Client: One aspartate stands out on this target face: it is the only acidic side chain in a patch made mostly of threonines, serines, isoleucines and valines. The target is a bacterial Ig-like domain-containing protein from a marine sediment metagenome, and the binder is a nanobody. Numbering runs sequentially along each chain.
Target sequence: MAITSNLAGPSFQDAPAWERIVTQIWATGDGHAEQSQTVNINGILQKIVLKASSVTGNPTVTLTIDDNGDNEIFNSGAKADGATYTFSVYEPISGIMKIAVDPSADPGGSSQTLTVVITLRGIR
Starting nanobody: QVQLVESGGGLVQAGGSLRLSCAASGITSDILMLGWYRQAPGKERELVAGIILVDGGTYYADSVKGRFTISRDNAKNTVYLQMNSLKPEDTAVYYCAAIMSLDSKKTYWGQGTQVTVSS

Predicted complex (target, then binder):
């Protein structure tokens, strides 16, 4: 009788990486109130990518991440619009994280959108 | 190149429904969102609804929440705007748009489709 492996799909050893994407949007005239979303993550956060679209109002965006105990575990500082920023971290995380983005100004211009895409990558 | 072709506009009485379609081609990885803008006479073009390509997340302007629904058929590369409970204030030219992830100033536009809601 031949022994058959059941490792056809991902395993902890073969697929340790994970990714989550969070998007937040402000349209011209929405103002710049902070927006937040929650994500459920278990693992070690190792990479954060913050991508903010270019808009006429030239806002900065500040990304913060709070853990399940409401402790701030990451703060990007103010980052100009129209660029992609990457951060290397090492944060063991478990449970519900709050992802918040605080723009400094309305997108401005005419019929524009400030789009902020946050990519979280890590291992479990 | 990105090309957007709208259809489905027309005349409808208040309380009625219309479904707009946008056939999209040439969508590249630098496009974040497909959406619908509208422009009433004498007003600026405003974002009405959007759908984020990577995760299907949606955005709605407050004036249309609960009445309009955006959806996407990935197989046809088509975006729909279902407009219910239409009001005369919804009268506008509706534009399909493709919004880039890094440059909102450089948005791709369709030619527009007229929606007229009679009272």
């Amino acid at each position: 009788m031949a022994i058959t492996s059941n490792l056809a799909g991902p395993s902890f050893q073969d697929a340790p990486a994970w990714e989550r994407i969070v998007t937040q949007i402000w349209a011209t005239g929405d103002g710049h109130a902070e927006q937040s979303q929650t994500v459920n993550i278990n693992g070690i956060l190792q990479k954060i990518v913050l991508k903010a679209s270019s808009v006429t109002g030239n806002p900065t965006v500040t990304l913060t991440i709070d853990d399940n105990g409401d402790n701030e575990i990451f703060n990007s500082g103010a980052k100009a619009d129209g660029a992609t920023y990457t951060f290397s971290v090492y944060e063991p995380i478990s449970g519900i994280m709050k992802i918040a983005v605080d723009p400094s100004a309305d997108p401005g211009g005419s019929s524009q959108t400030l789009t902020v895409v946050i990519t979280l990558r890590g291992i479990r | 190149q990105v090309q957007l072709v709208e259809s489905g506009g027309g005349l409808v009485q208040a309380g009625g429904s219309l479904r707009l379609s946008c056939a999209a081609s040439g969508i590249t990885s630098d496009i974040l969102m497909l959406g619908w803008y509208r422009q009433a006479p004498g007003k600026e073009r405003e974002l009405v609804a959007g759908i984020i390509l990577v995760d299907g997340g949606t955005y709605y302007a407050d004036s249309v929440k609960g009445r309009f629904t955006i959806s996407r058929d990935n197989a046809k590369n088509t975006v729909y705007l279902q407009m219910n409970s239409l009001k005369p204030e919804d009268t506008a030219v509706y534009y399909c748009a493709a919004i880039m992830s890094l440059d909102s100033k450089k948005t791709y536009w369709g030619q527009g489709t007229q929606v007229t809601v009679s009272s």

Consultant: That aspartate is Asp30, and the nanobody's Tyr59 already hydrogen-bonds to it. Nobody has measured affinity here; the structures and the binding outcomes alike are computed.

Client: The first round combines p.Tyr59Pro in CDR2 with p.Leu102Thr and p.Ser104Lys in CDR3. Tyr59 also packs on the target's Ile25. Leu102 packs on Lys51 and Ala83 and pairs backbone to backbone with Ser54. Ser104 pairs with Ser54 the same way, and its side chain bonds to the backbone of Thr113. Should I prioritize this variant when choosing which binders to make?

Consultant: No, deprioritize it; predicted binding falls a long way, and the start remains the best design so far. The model finds no dependable placement for the variant, so there are no new contacts to describe. Proline has no hydroxyl to offer Asp30, which may contribute, but the changes can't be separated.

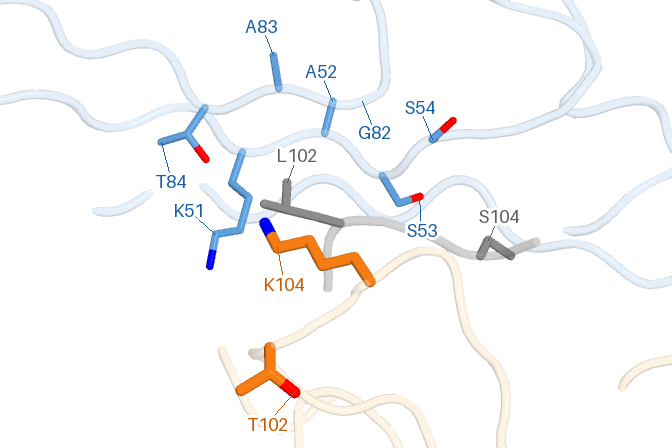
Binder changes p.Ser104Lys and p.Leu102Thr, laid onto the earlier design's pose near target residues Lys51, Ser53 and Ser54, with old side chains gray, new ones orange and the target's blue. Throughout, dashed lines are the polar contacts of just the one model drawn; the text counts only contacts that most of the models share.

Client: The next round is p.Asp55Asn alone, in CDR2. Asp55 only grazes the target's Ile21 and Thr23. Is the target bound less tightly after it?

Consultant: No, more tightly, by prediction. The change is carried forward in the best design so far. Asn55's side chain now hydrogen-bonds to the backbone of Ile21. A neutral amide probably suits this uncharged stretch better than a carboxylate does.

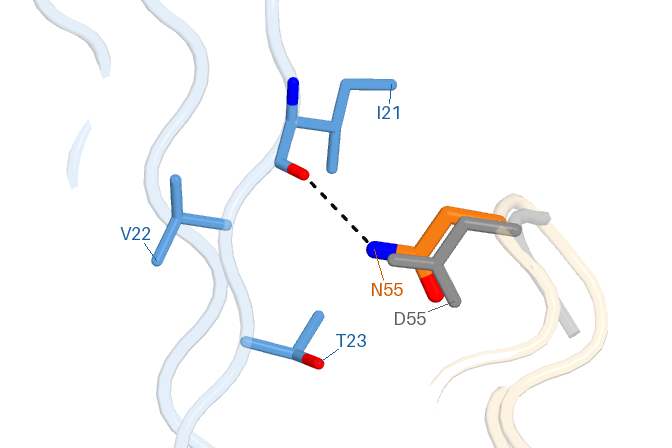
Binder change p.Asp55Asn beside target residues Ile21, Val22 and Thr23.

Client: This round has p.Tyr59Lys, p.Ser101His and p.Leu102Gln. Tyr59 and Leu102 hold the contacts already described, while Ser101, in CDR3, sits loosely near the target's Lys51, Ala52, Ser53 and Thr115. Can the variant out-bind the best design so far?

Consultant: No, it is predicted to fall short, so none of it is kept. Lys59 still packs on Ile25 and forms a salt bridge with Asp30. His101 packs on Lys51, Ala52 and Ala83 and bonds to the backbone of Ala52. Gln102, however, has no steady contact, and Ser104 loses its backbone pairing with Ser54. Swapping greasy leucine for a polar side chain may be part of the cost, though the round doesn't isolate it.

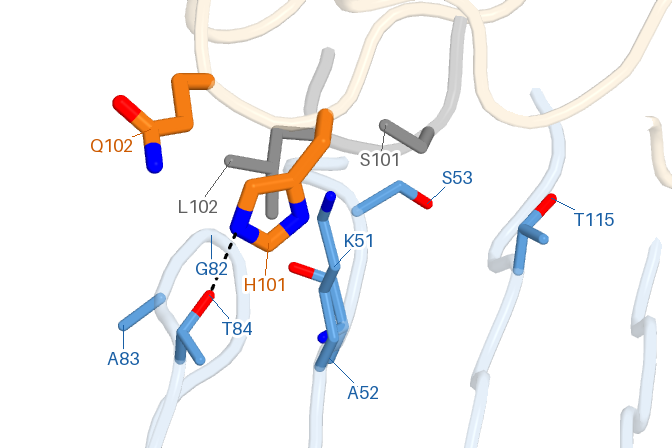
Binder changes p.Ser101His and p.Leu102Gln near target residues Lys51, Ala52 and Ala83.

Client: Hey, p.Ile52Leu, p.Ile99Ala and p.Ser104Arg together: good idea or bad idea for binding? In CDR2, Ile52 packs on the target's Thr23 and Ile25. Ile99, in CDR3, is only loosely near Thr113. Ser104 bonds to both the backbone and the side chain of Thr113, besides pairing with Ser54.

Consultant: Bad idea; binding is predicted to drop sharply, and the best design so far stands. Again the model can't settle the variant against the target, so no contacts can be read. Arginine is far larger than serine and charged, so it may not fit where Ser104 sits, but that remains a guess in a combined round.

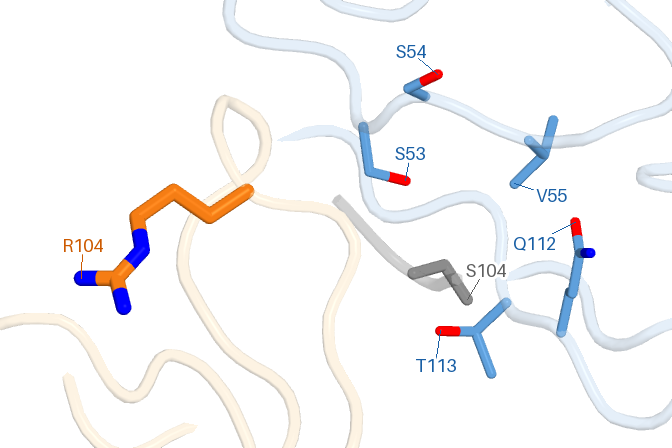
Binder change p.Ser104Arg, laid onto the earlier design's pose near target residues Ser53, Ser54, Gln112 and Thr113.

Client: Now p.Ile52Leu by itself, with Ile52 packing on Thr23 and Ile25 as before. What is the expected binding outcome?

Consultant: Probably diminished binding, so isoleucine stays. Leu52 packs on Thr23 but no longer on Ile25, and Asn55 loses its bond to the backbone of Ile21. Both residues are equally greasy, so side-chain shape is the likelier culprit.

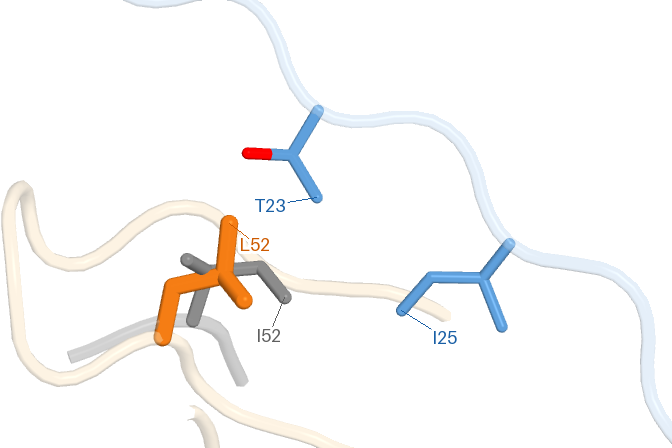
Binder change p.Ile52Leu beside target residues Thr23 and Ile25.

Client: The following round takes p.Asn55Asp, p.Leu102Met and p.Lys105Tyr. Asn55 bonds to the backbone of Ile21, Leu102 packs on Lys51 and Ala83 and pairs with Ser54, and Lys105, in CDR3, packs on the target's Val55. Would this variant be preferred over the best design so far for engaging the target?

Consultant: No, the best design so far is predicted to bind far better. The variant gets no trustworthy placement. Asp55 brings back the negative charge whose removal helped on its own, which probably hurts. Yet the start carried Asp55 and still docked, so that alone is unlikely to explain so large a fall.

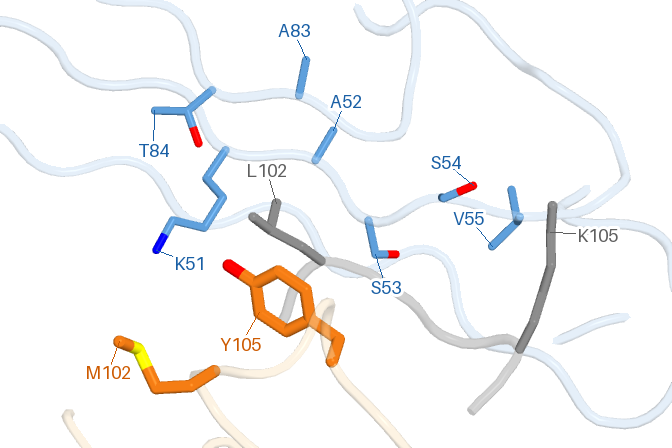
Binder changes p.Lys105Tyr and p.Leu102Met, laid onto the earlier design's pose near target residues Lys51, Ser54 and Val55.

Client: This round has p.Val54Ile in CDR2, with p.Ile99Gln and p.Thr107Asn in CDR3. Val54 packs on the target's Ile21, Ile99 is barely in reach of Thr113, and Thr107 has no steady contact. Should I prioritize it?

Consultant: Yes, prioritize it; predicted binding rises, and all of these changes join the best design so far. Ile54 still packs on Ile21, and so does Asn55 now. Gln99 hydrogen-bonds to Ser53, Thr115 and the backbone of Thr113, while Asn107 merely approaches Ser111. A polar side chain at 99 plausibly suits these hydroxyl-bearing neighbors, though the gain belongs to the set.

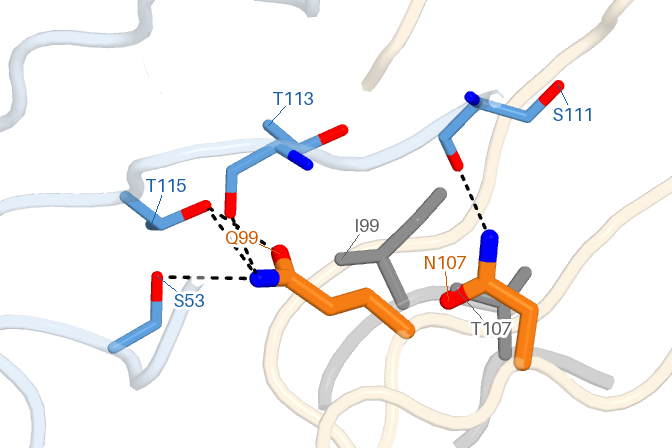
Binder changes p.Ile99Gln and p.Thr107Asn near target residues Ser53, Ser111, Thr113 and Thr115.

Client: Next is p.Leu32Gly in CDR1, where Leu32 packs on the target's Thr115. Is the target bound less tightly?

Consultant: No, more tightly, according to the prediction, and glycine is carried forward. Gly32 itself touches nothing steadily. Ile52 now packs on Thr115, and Ser104 on Gln112. Those shifts don't clearly explain why losing a greasy contact helps.

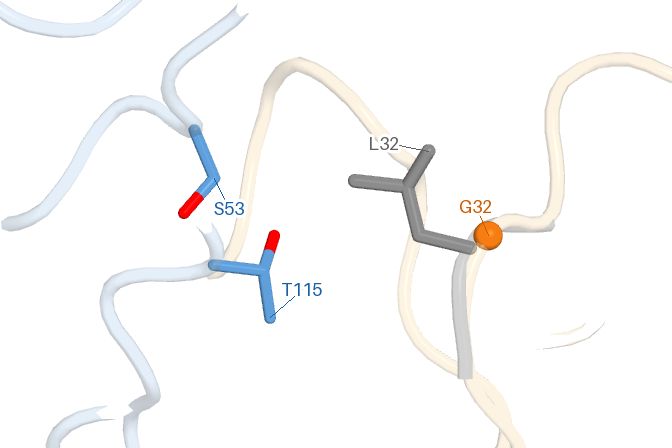
Binder change p.Leu32Gly near target residues Ser53 and Thr115.

Client: Then p.Gly32Leu, p.Ile52Val and p.Lys106Asp go in together. Gly32 and Lys106, a CDR3 residue, have no steady contact, and Ile52 packs on Thr23, Ile25 and Thr115. Can this variant out-bind the best design so far?

Consultant: Yes, it is predicted to, and all three changes are kept. Leu32 packs on Thr115 again, Val52 holds Thr23 and Ile25, and Asp106 still touches nothing steadily. Met33 in CDR1 now packs on Ile25, and Ser104's side chain bonds to the backbone of Ser54. Leu102, in turn, loses its packing on Lys51 and its pairing with Ser54. Valine, branched like isoleucine, probably keeps a suitable shape, but the contacts don't show which change matters.

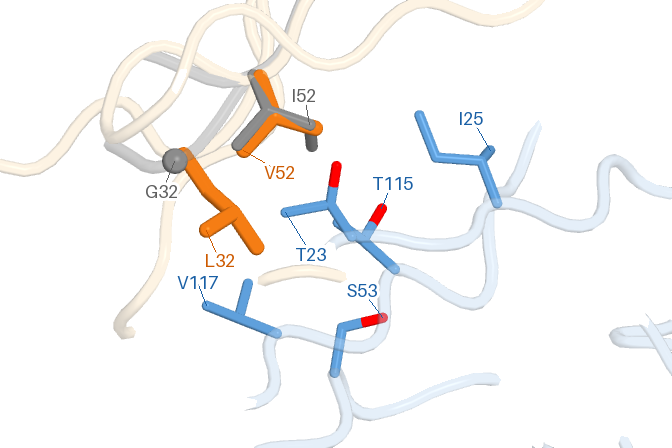
Binder changes p.Ile52Val and p.Gly32Leu near target residues Thr23, Ile25 and Thr115.

Client: Hey, p.Leu32Arg, p.Gly57Asp and p.Ser101Lys: good idea or bad idea for binding? Leu32 packs on Thr115, Gly57 in CDR2 just brushes Thr23, and Ser101 sits near Lys51.

Consultant: Bad idea; predicted binding drops, and the best design so far is unchanged. Arg32 packs on Ser53 and Thr115, and Asp57 bonds to Thr23's side chain and backbone. Lys101 finds no steady contact, Tyr59 stops packing on Asp30, and Gln99 loses Ser53. A lysine placed near the target's Lys51 may be repelled by like charge, though the round can't confirm it.

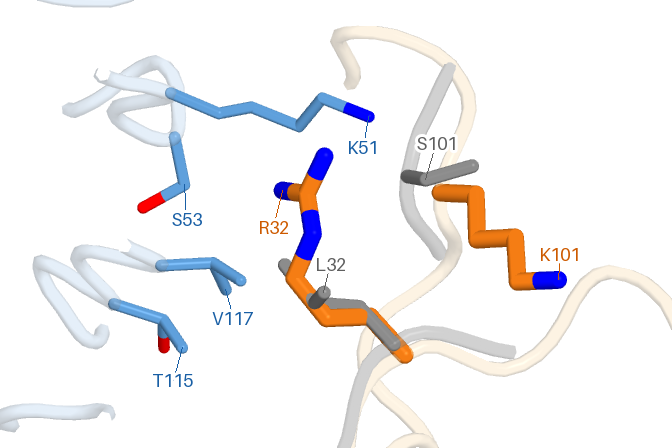
Binder changes p.Leu32Arg and p.Ser101Lys near target residues Lys51, Ser53 and Thr115.

Client: p.Gln99Thr stands alone this time. Gln99 bonds to Ser53, Thr113 and Thr115, including the backbone of Thr113. What is the expected outcome?

Consultant: Probably diminished binding, so glutamine stays. Thr99 only skims Thr113. Leu102 regains Lys51, but Met33 and Val52 lose Ile25. Threonine is polar too, so its shorter side chain is the likelier problem.

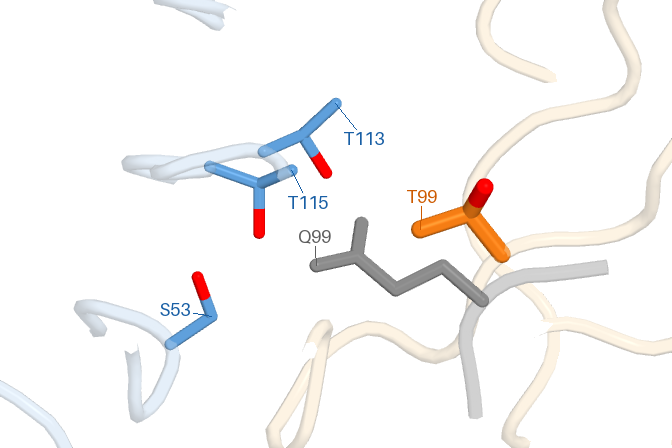
Binder change p.Gln99Thr near target residues Ser53, Thr113 and Thr115.

Client: This round pairs p.Gly57Asp with p.Lys105Phe and p.Asn107Thr. Gly57 brushes Thr23, Lys105 packs on Ser54, Val55 and Gln112, and Asn107 now bonds to the backbone of Ser111. Would the variant be preferred over the best design so far?

Consultant: No, the best design so far is predicted to bind much better. The whole binder shifts on the target. Asp57 bonds to Thr23 and Gln37, but Phe105 just grazes Gln112, Thr107 holds nothing, and framework Tyr37 lets go of Ser111. Losing lysine's long, charged side chain may matter, but the blame is shared.

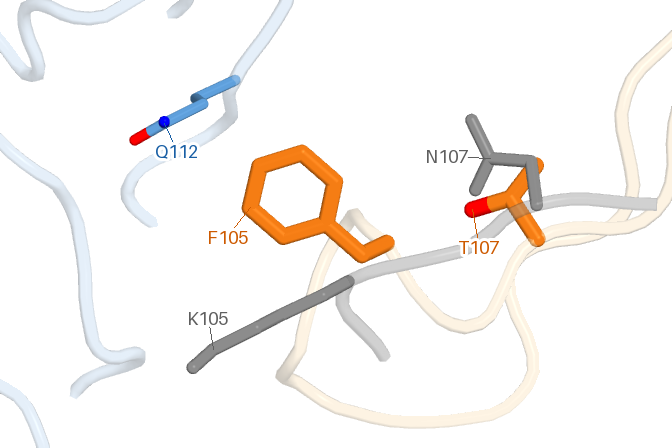
Binder changes p.Lys105Phe and p.Asn107Thr near target residue Gln112, with the old binder laid onto the new pose.

Client: And p.Gly57Asn alone, with Gly57 still only brushing Thr23: should I prioritize it?

Consultant: No, deprioritize it; predicted binding falls, and glycine stays. Asn57 does bond to Thr23's side chain and backbone, but Ser104 loses its bond to Ser54 and Lys105 its packing on Gln112. The added bulk probably costs more than the new bonds return.

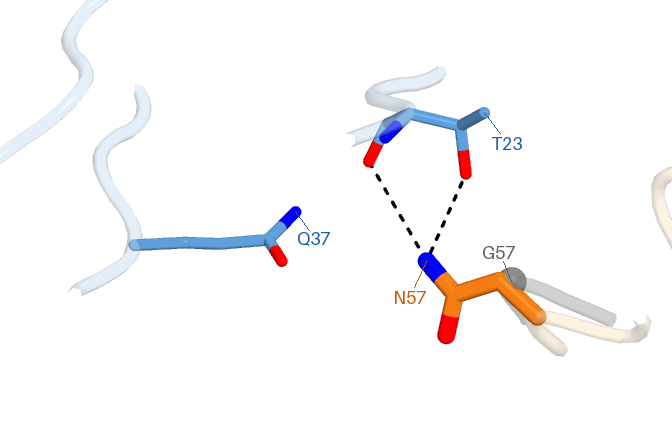
Binder change p.Gly57Asn near target residues Thr23 and Gln37.

Client: Consider p.Met33Arg, p.Gln99Lys and p.Ser101Thr. Met33 packs on Ile25 and Thr113, Gln99 holds its bonds to Ser53, Thr113 and Thr115, and Ser101 is loosely near Lys51. Is the target bound less tightly?

Consultant: Yes, far less tightly, by prediction, and nothing is kept. The model reaches no reliable placement. Arginine puts a charge where methionine packs on greasy Ile25, a likely but unisolated cost.

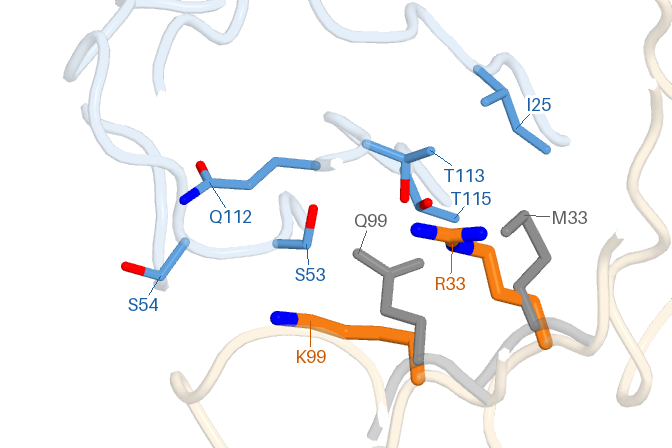
Binder changes p.Gln99Lys and p.Met33Arg, laid onto the earlier design's pose near target residues Ile25, Ser53, Thr113 and Thr115.

Client: Can p.Met33Phe, p.Gly57Glu and p.Ser101Asn together out-bind the best design so far? The old residues hold the same contacts as before.

Consultant: No, the variant is predicted to fall short. Phe33 keeps Ile25 and Thr113, Glu57 bonds to Thr23, and Asn101 bonds to Lys51. Yet Tyr59 stops packing on Asp30, and Ser104 again loses Ser54. Bulk at position 57 is a plausible cause, since asparagine there costs binding by itself.

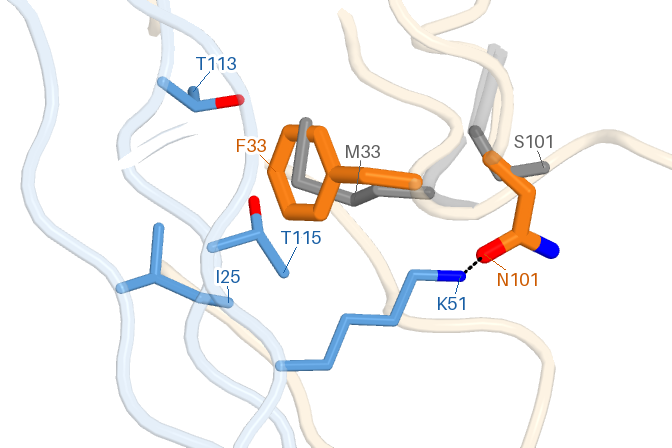
Binder changes p.Met33Phe and p.Ser101Asn near target residues Ile25, Lys51, Thr113 and Thr115.

Client: Which design is the overall best?

Consultant: The one from the round with p.Gly32Leu, p.Ile52Val and p.Lys106Asp. Against the start it carries p.Ile52Val, p.Val54Ile, p.Asp55Asn, p.Ile99Gln, p.Lys106Asp and p.Thr107Asn, with Leu32 restored, and its predicted binding is far better.
Final nanobody: QVQLVESGGGLVQAGGSLRLSCAASGITSDILMLGWYRQAPGKERELVAGIVLINGGTYYADSVKGRFTISRDNAKNTVYLQMNSLKPEDTAVYYCAAQMSLDSKDNYWGQGTQVTVSS

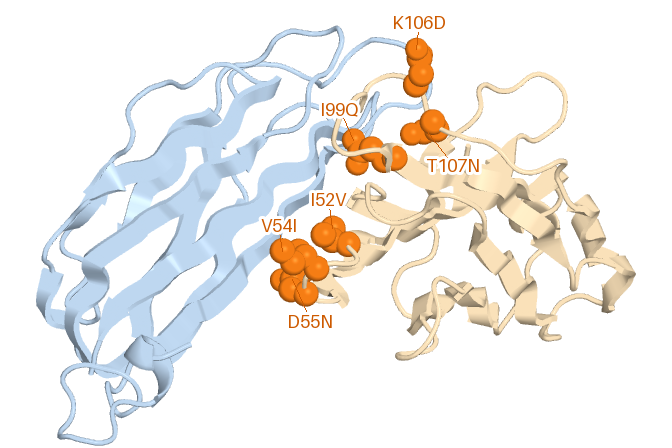
The whole final complex, with the target pale blue, the binder pale orange and the side chains that differ from the start as orange spheres.

Client: What does this target want from a binder?

Consultant: In CDR2, the predictions favor a branched aliphatic at 52, valine or isoleucine but not leucine, against Thr23 and Ile25. They favor neutral asparagine at 55 for Ile21, and a bare glycine at 57, even though larger residues there gain bonds to Thr23. Isoleucine at 54 packs on Ile21, and tyrosine at 59 serves Ile25 and Asp30; their replacements were tested only in combinations.

In CDR3, glutamine at 99 is the clearest need, long and polar enough for Ser53, Thr113 and Thr115. Small serine at 104, lysine at 105 and asparagine at 107 look worth keeping, as does leucine at 102, though again only combined rounds speak to them. In CDR1, an uncharged, greasy residue at 33 suits Ile25, while 32 is unsettled, since both glycine and leucine appear in rounds that improve.

What to avoid, on these predictions, is bulk at 57, a shortened side chain at 99 and, more tentatively, added positive charge at 33, 101 or 104. A new bond to the target is no guarantee of a gain if it costs contacts elsewhere.